The target is a bacterial ASCH domain-containing protein.

Target sequence: MTTKPAVPALPSLDNLDTLRPPGVSTLPGLFRRHPDLPRVALSIRQPWSFFVVHGFKDIENRTWRTHFRGPVLIHAGGTPEPIYIEDEEFISSALGRPYPQDLSEGHAPVGGIVGVAEIVDCVTVSRSPWFGGPFGFVLRNARPLPFVPLKGKRGFFPV

Starting minibinder: MSDRPEYYIVRYKGEEFIATPIRPAVDENGNLYQEFMRLEGGERRPVYIPFEDPDLDIRPVWRR

This is the structural model for those sequences.
């Protein structure tokens, strides 16, 4: 297609080498290089934040509704979520391909900023395979950022 | 993709307006707000509503 696609092509999961963070930074360094980034973050446990920032996962599920809209930094929580076979089956189904068994902390670091996304809606019904509800934050325009070590907080928090 | 809405329709305490863009804002004390760039009369002016105000309703409008 000669026109720019509305949604960037998803990266390959067959070779994870290109899906490592593009570097490590400090928070002031991040904002100096990217002055338009938002100053609010949302913490998401790994591996979910990995799938968010690389554009695979377009829904963040929460038990609470939000009116937040616009860009938000994606923070990977300090404690990864344990992933059991049922979770791998869910992720494989949502991806349309097998869960990447070689996914590591080098690809999916914890305890820091890992990317940015845009919340464009908060829904209670969705056809996304990533939707589990009861509320889904609809995510668009996600991209990875250099890893910035940072303690997270519950909900949306200023950085 | 152009995966962001063209604009948002915002309803707040009986008033309705169009805003684009919407982004978070933080005041000098660390309090969170939602910043709406309200379009009115060919101009945009910021409107700040406290974060997660229960009277707020926001609906995206996607380009055709």
């Amino acid at each position: 297609m000669t026109t720019k696609p509305a949604v960037p092509a998803l990266p390959s999961l067959d070779n994870l080498d290109t899906l490592r963070p593009p570097g490590v930074s400090t928070l002031p360094g991040l904002f100096r290089r990217h002055p338009d980034l938002p100053r609010v973050a949302l913490s998401i446990r790994q591996p979910w934040s990995f799938f968010v920032v690389h554009g695979f996962k377009d829904i963040e599920n929460r038990t609470w509704r939000t009116h937040f809209r616009g860009p938000v930094l994606i923070h990977a929580g300090g404690t990864p979520e344990p992933i059991y076979i049922e979770d791998e089956e869910f992720i494989s189904s949502a991806l349309g391909r097998p869960y990447p068994q070689d996914l590591s902390e080098g690809h999916a670091p914890v305890g820091g900023i890992v990317g940015v996304a845009e919340i464009v809606d908060c829904v209670t019904v969705s056809r996304s395979p990533w939707f589990g509800g009861p509320f889904g934050f609809v995510l668009r325009n996600a991209r990875p950022l250099p890893f910035v070590p940072l303690k997270g907080k519950r909900g949306f928090f200023p950085v | 993709m152009s995966d962001r809405p063209e604009y948002y329709i915002v309803r707040y305490k009986g008033e309705e307006f169009i805003a684009t863009p919407i982004r978070p804002a933080v005041d000098e004390n660390g309090n969170l707000y939602q910043e709406f760039m309200r379009l009115e009369g060919g101009e945009r002016r910021p409107v700040y509503i406290p974060f997660e105000d229960p009277d707020l309703d926001i609906r995206p409008v996607w380009r055709r």

All structures here are computed, and the effect of each swap is inferred from a model's assessment of the interface rather than measured.

The first candidate is R4S/L56V, and predicted binding is stronger. In the binder's N-terminal loop, R4 forms a salt bridge with target E118; the shorter S4 hydrogen-bonds to both E118 and N141 instead. V56 still rests against target H67 but lacks the backbone hydrogen bond of L56. The binder also shifts, so the gain cannot be assigned to either swap. This becomes the template.

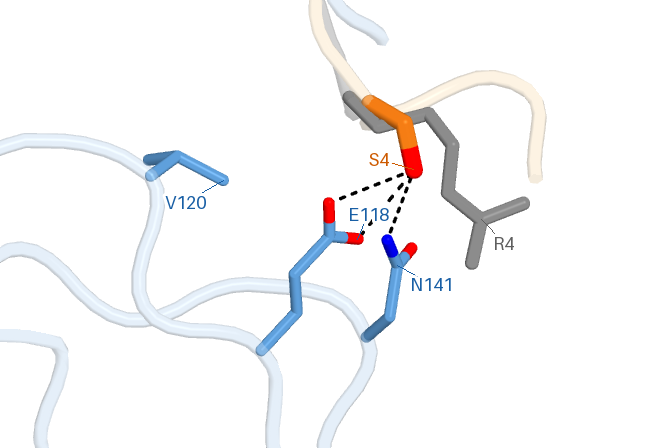
R4S near target E118, V120 and N141, with the old side chain gray, the new one orange and target residues blue. Only one of the repeated predictions is pictured each time, with dashes for its possible hydrogen bonds; the description keeps to bonds found in a majority of the models.

With G30E/F36Y, the modelled interaction gets much weaker. Both sit in the binder's third strand. Position 30 has no stable contact before or after, while Y36 keeps the phenylalanine's packing on target R69 and adds a hydrogen bond to the H67 backbone. These contacts do not explain the drop.

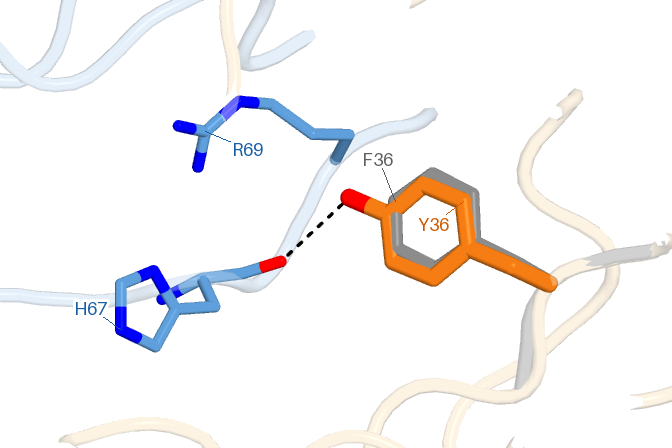
F36Y beside target H67 and R69.

D3G/P50S/D53L/P54Y makes predicted binding far weaker, and the model cannot place the binder reliably. In the template, D3 lies against target R140, the D53 backbone hydrogen-bonds to target H67, and the prolines only graze the surface. Adding a glycine while removing two prolines may loosen the chain.

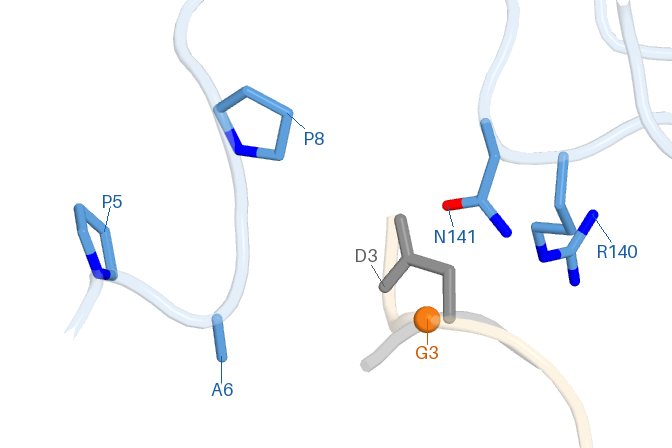
D3G with target P5, A6, P8, R140 and N141.

For D3E/P24V/P50A/E52L, predicted binding is much weaker. E3 leaves target R140 and just brushes N141, and binder W62 loses R140 too. V24 keeps the proline's contacts with target V40 and F68, A50 stays marginal, and L52 settles against target R65. The loss of packing on R140 is a possible cause.

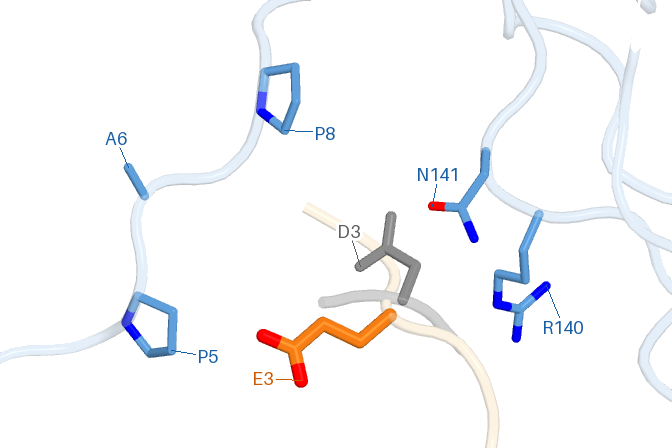
D3E with target P5, A6, P8, R140 and N141.

P5Y/Y8W greatly weakens the modelled interaction, leaving no dependable pose. Binder P5 and Y8 both pack against target V120 in the template, and Y8 also touches R69 and hydrogen-bonds to the V120 backbone. Larger rings may not fit here.

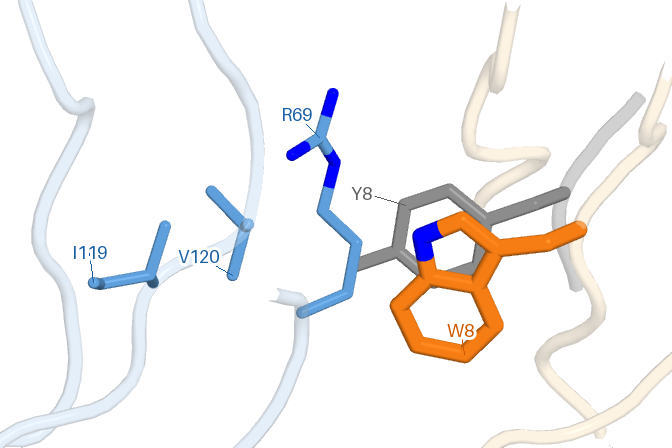
Y8W near target R69, I119 and V120.

Next is D3E/E52A/I58A/P60V, for which predicted binding is far weaker and the placement uncertain. Besides altering the R140 contact and the peripheral E52, it changes the binder's fifth strand, where I58 lies against target H67 and R69 and P60 against D121. Alanine would cover much less of that surface than isoleucine.

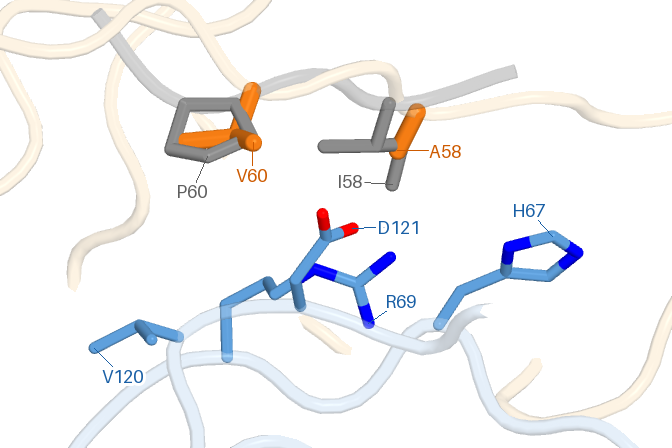
I58A and P60V with target H67, R69, V120 and D121.

The modelled interaction gets much weaker with D3P/Y8W/F36L/I58T, and no convincing complex emerges. Binder Y8, F36 and I58 all touch target R69 in the template. Reshaping them together, with a polar threonine at 58, could disrupt the packing around that arginine.

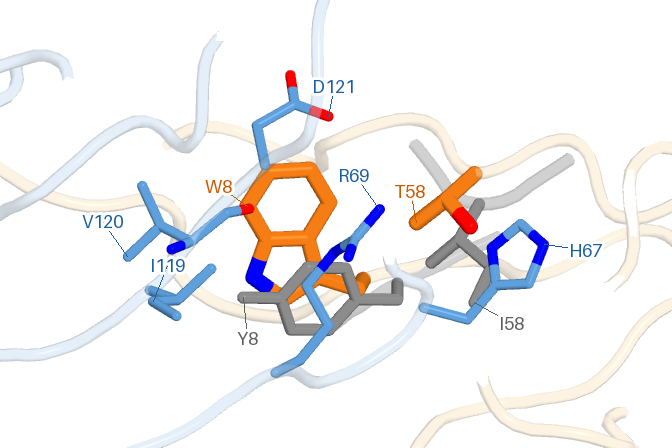
Y8W and I58T, overlaid on the template's pose, with target H67, R69, I119, V120 and D121.

S4H/Q34N/V56L/R64H makes predicted binding much stronger. H4 hydrogen-bonds to target E118 and packs against it, though the bond to N141 goes. In the third strand, Q34 touches target F68 and bonds to the R69 backbone; the shorter N34 bonds to the backbones of both H67 and R69. An amide can both donate and accept hydrogen bonds, which suits exposed main chain. The restored L56 lies on target H67, and position 64 stays out of steady contact.

The pose shifts as well. Binder R23 gains a hydrogen bond to the target D36 backbone, the D3 backbone bonds to target R140, and I22 takes over from P21 and F36 against target R69, while Y8 loses its bond to V120. No swap is isolated, and all four enter the new template.

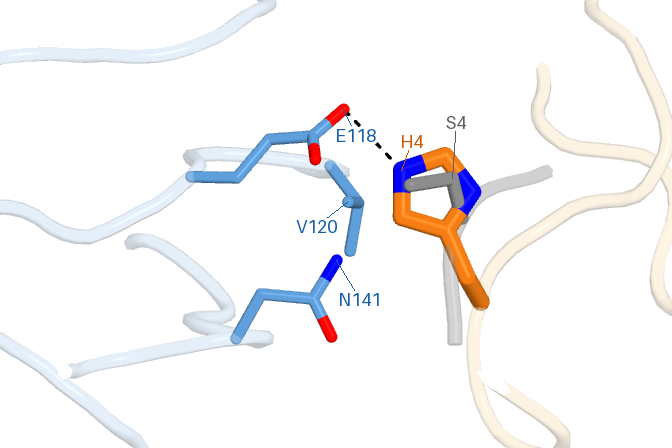
S4H near target E118, V120 and N141.

With L56M/I58V/W62L/R63H, predicted binding is far weaker and the pose unreliable. R63 has no stable contact to lose, but L56 and I58 cover target H67, and W62 spans target V120 and R140. The smaller V58 and L62 may leave these surfaces poorly covered.

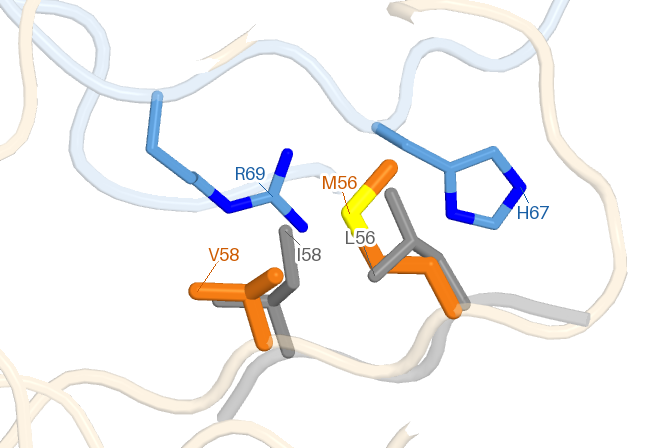
I58V and L56M beside target H67 and R69.

D3F/Y8T leaves the modelled interaction much weaker, without a trustworthy pose. The template's D3 bonds to target R140 through its backbone, which a bulky phenylalanine might displace. Threonine probably cannot match the reach of Y8 from the first strand to target V120.

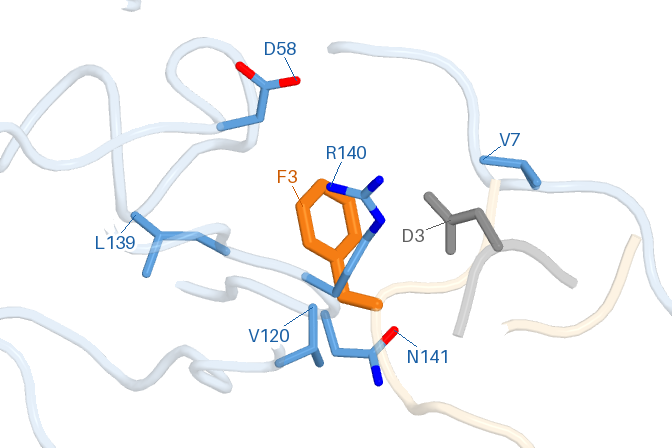
D3F, overlaid on the template's pose, with target V7, D58, V120, L139, R140 and N141.

For S2K/H4V/P24Q/L56S, predicted binding is far weaker, and the binder finds no clear position. S2 is marginal, but valine cannot make the side-chain hydrogen bond from H4 to target E118. Polar residues also replace L56, on target H67, and P24, which sits in the second strand against the nonpolar target patch of P38, V40, F68 and P71. Both plausibly cost hydrophobic packing.

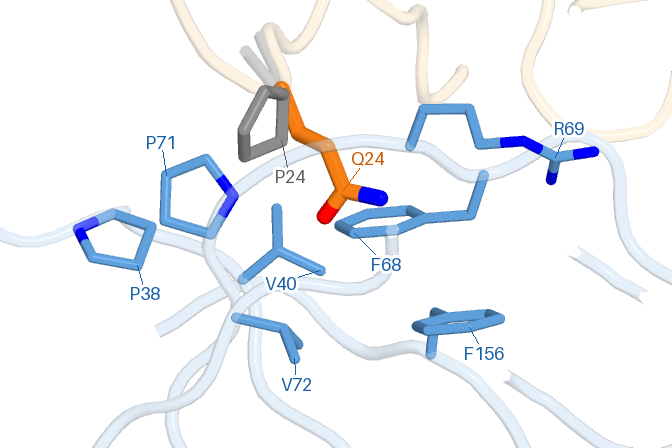
P24Q, overlaid on the template's pose, with target P38, V40, F68, R69, P71, V72 and F156.

Y8I/R23P/G30T/I58L sharply weakens predicted binding, and the docking is uncertain. Proline cannot reproduce the reach of R23 to the target D36 backbone, and it may distort the strand. The other swaps alter side chains lying on target V120, H67 and R69, and a glycine that skims P158.

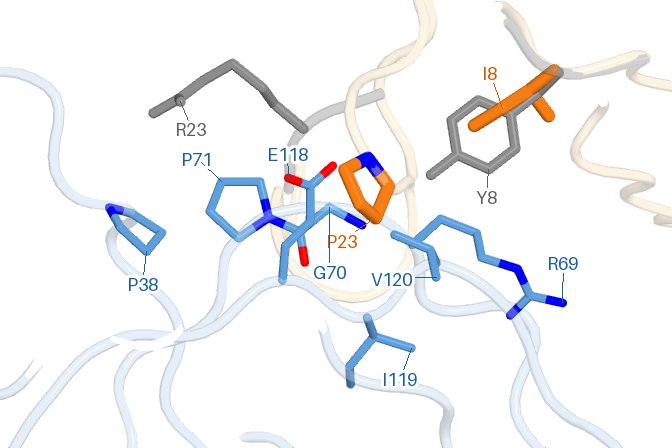
R23P and Y8I, overlaid on the template's pose, with target P38, R69, G70, P71, E118, I119 and V120.

The modelled interaction gets much weaker with P24V/A25Y/F51L/W62F. Of their predecessors' target contacts, V24 and L51 each keep only F68. F62 no longer holds target V120 or R140, and Y25, like the alanine, has no steady partner. Binder R23 loses target D36 and P71, and L32 loses P158. New hydrogen bonds from binder E52 to target T66 and H67 apparently cannot offset so much lost packing.

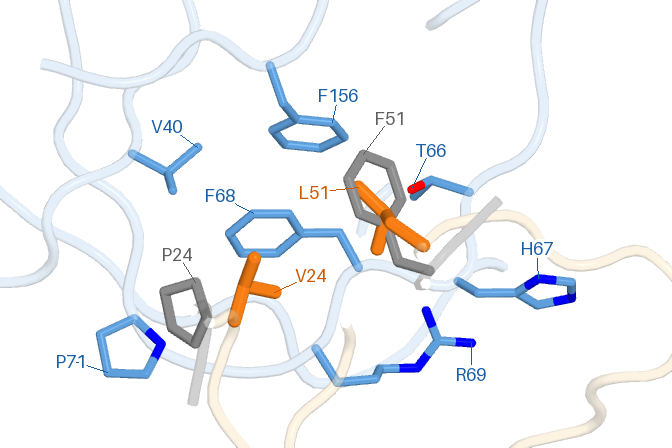
P24V and F51L with target V40, T66, H67, F68, R69, P71 and F156.

S2A/D3E/P5D/I22P yields far weaker predicted binding and no settled pose. It puts a charge where binder P5 meets the nonpolar target V120, and a proline in the second strand where I22 meets target R69. Either could be costly.

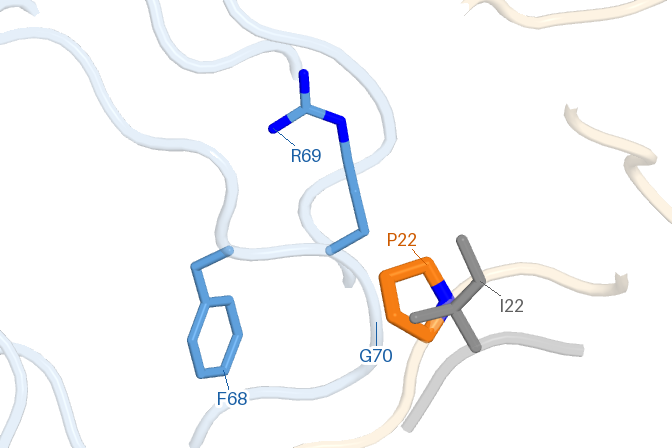
I22P, overlaid on the template's pose, with target F68, R69 and G70.

With D3V/R23Q/V26W/F51Q, predicted binding is much weaker and the complex poorly defined. Glutamine is shorter than R23, which reaches target D36, and more polar than F51, which lies against target H67, F68 and F156. Tryptophan may also crowd the spot where V26 meets target P158.

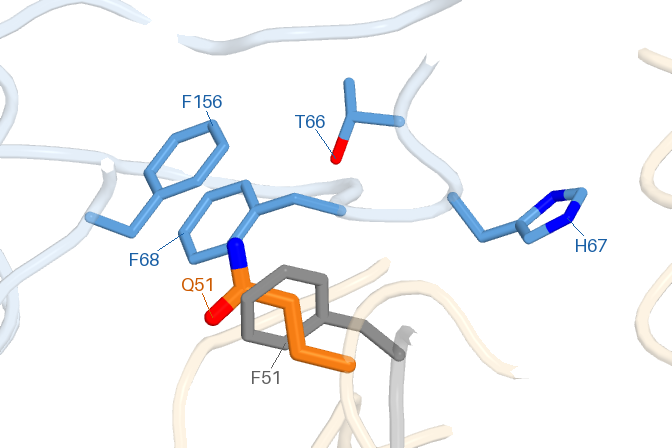
F51Q, overlaid on the template's pose, with target T66, H67, F68 and F156.

I22E/F51Y makes the modelled interaction far weaker, again with no reliable placement. Glutamate might seem a natural partner for target R69, but I22 packs against that residue, and a charge may be a poor substitute. Y51 adds a hydroxyl to a ring facing target F68 and F156. The two effects cannot be separated.

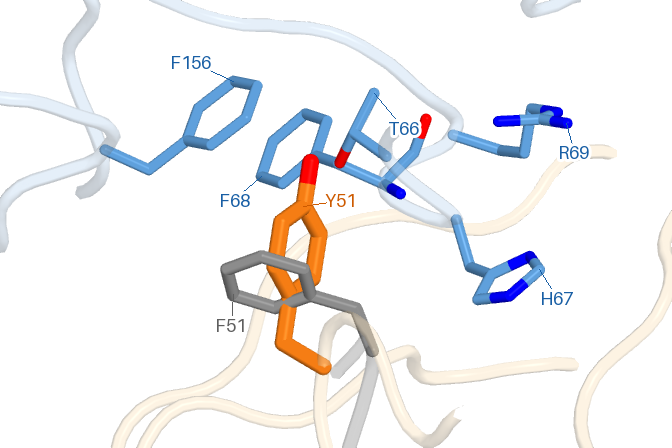
F51Y, overlaid on the template's pose, with target T66, H67, F68, R69 and F156.

For D3N/H4S/P50S/F51I, predicted binding is stronger. N3, close to aspartate in shape, packs against target R140 in place of the backbone hydrogen bond. S4 recovers the bonds to both E118 and N141, and position 50 has no stable contact either way. I51 keeps only target F68, so an aromatic ring seems unnecessary there. The contacts do not single out a cause, and all four swaps are kept.

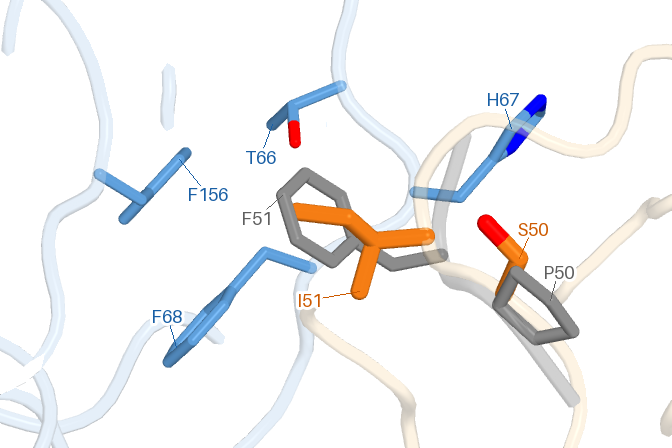
F51I and P50S with target T66, H67, F68 and F156.

That candidate is the best overall. It differs from the start by D3N/R4S/Q34N/P50S/F51I/R64H, with a confidently modelled interface and much stronger predicted binding.

Final sequence: MSNSPEYYIVRYKGEEFIATPIRPAVDENGNLYNEFMRLEGGERRPVYISIEDPDLDIRPVWRH

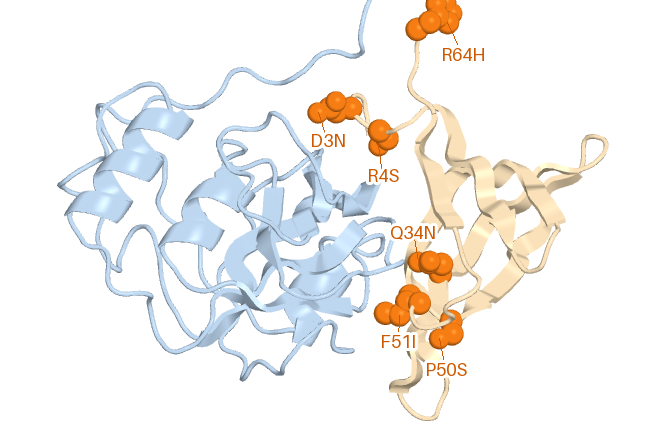
The final complex, with the target pale blue, the binder pale orange and side chains that differ from the start as orange spheres.

The predictions favor a binder that covers the target's H67–P71 stretch and the nonpolar surface beside it. That means proline at binder position 24 against target P38, V40, F68 and P71, with aliphatic V26 and L32 toward target P158 and a nonpolar residue at 51 on F68. Binder I22, L56 and I58 supply hydrocarbon packing around target H67 and R69, while N34 and R23 hydrogen-bond to the target backbone. Around target V120, the favored arrangement is binder P5, Y8 and W62, with P60 on D121, a compact polar residue at 3 by R140, and serine or histidine at 4 to bond with E118.

Because swaps always come in groups, the cautions are tentative. The predictions disfavor polar or charged replacements for the packing residues, new prolines in the second strand, and departures from Y8, P24, I58 or W62. An added hydrogen bond alone does not ensure stronger predicted binding.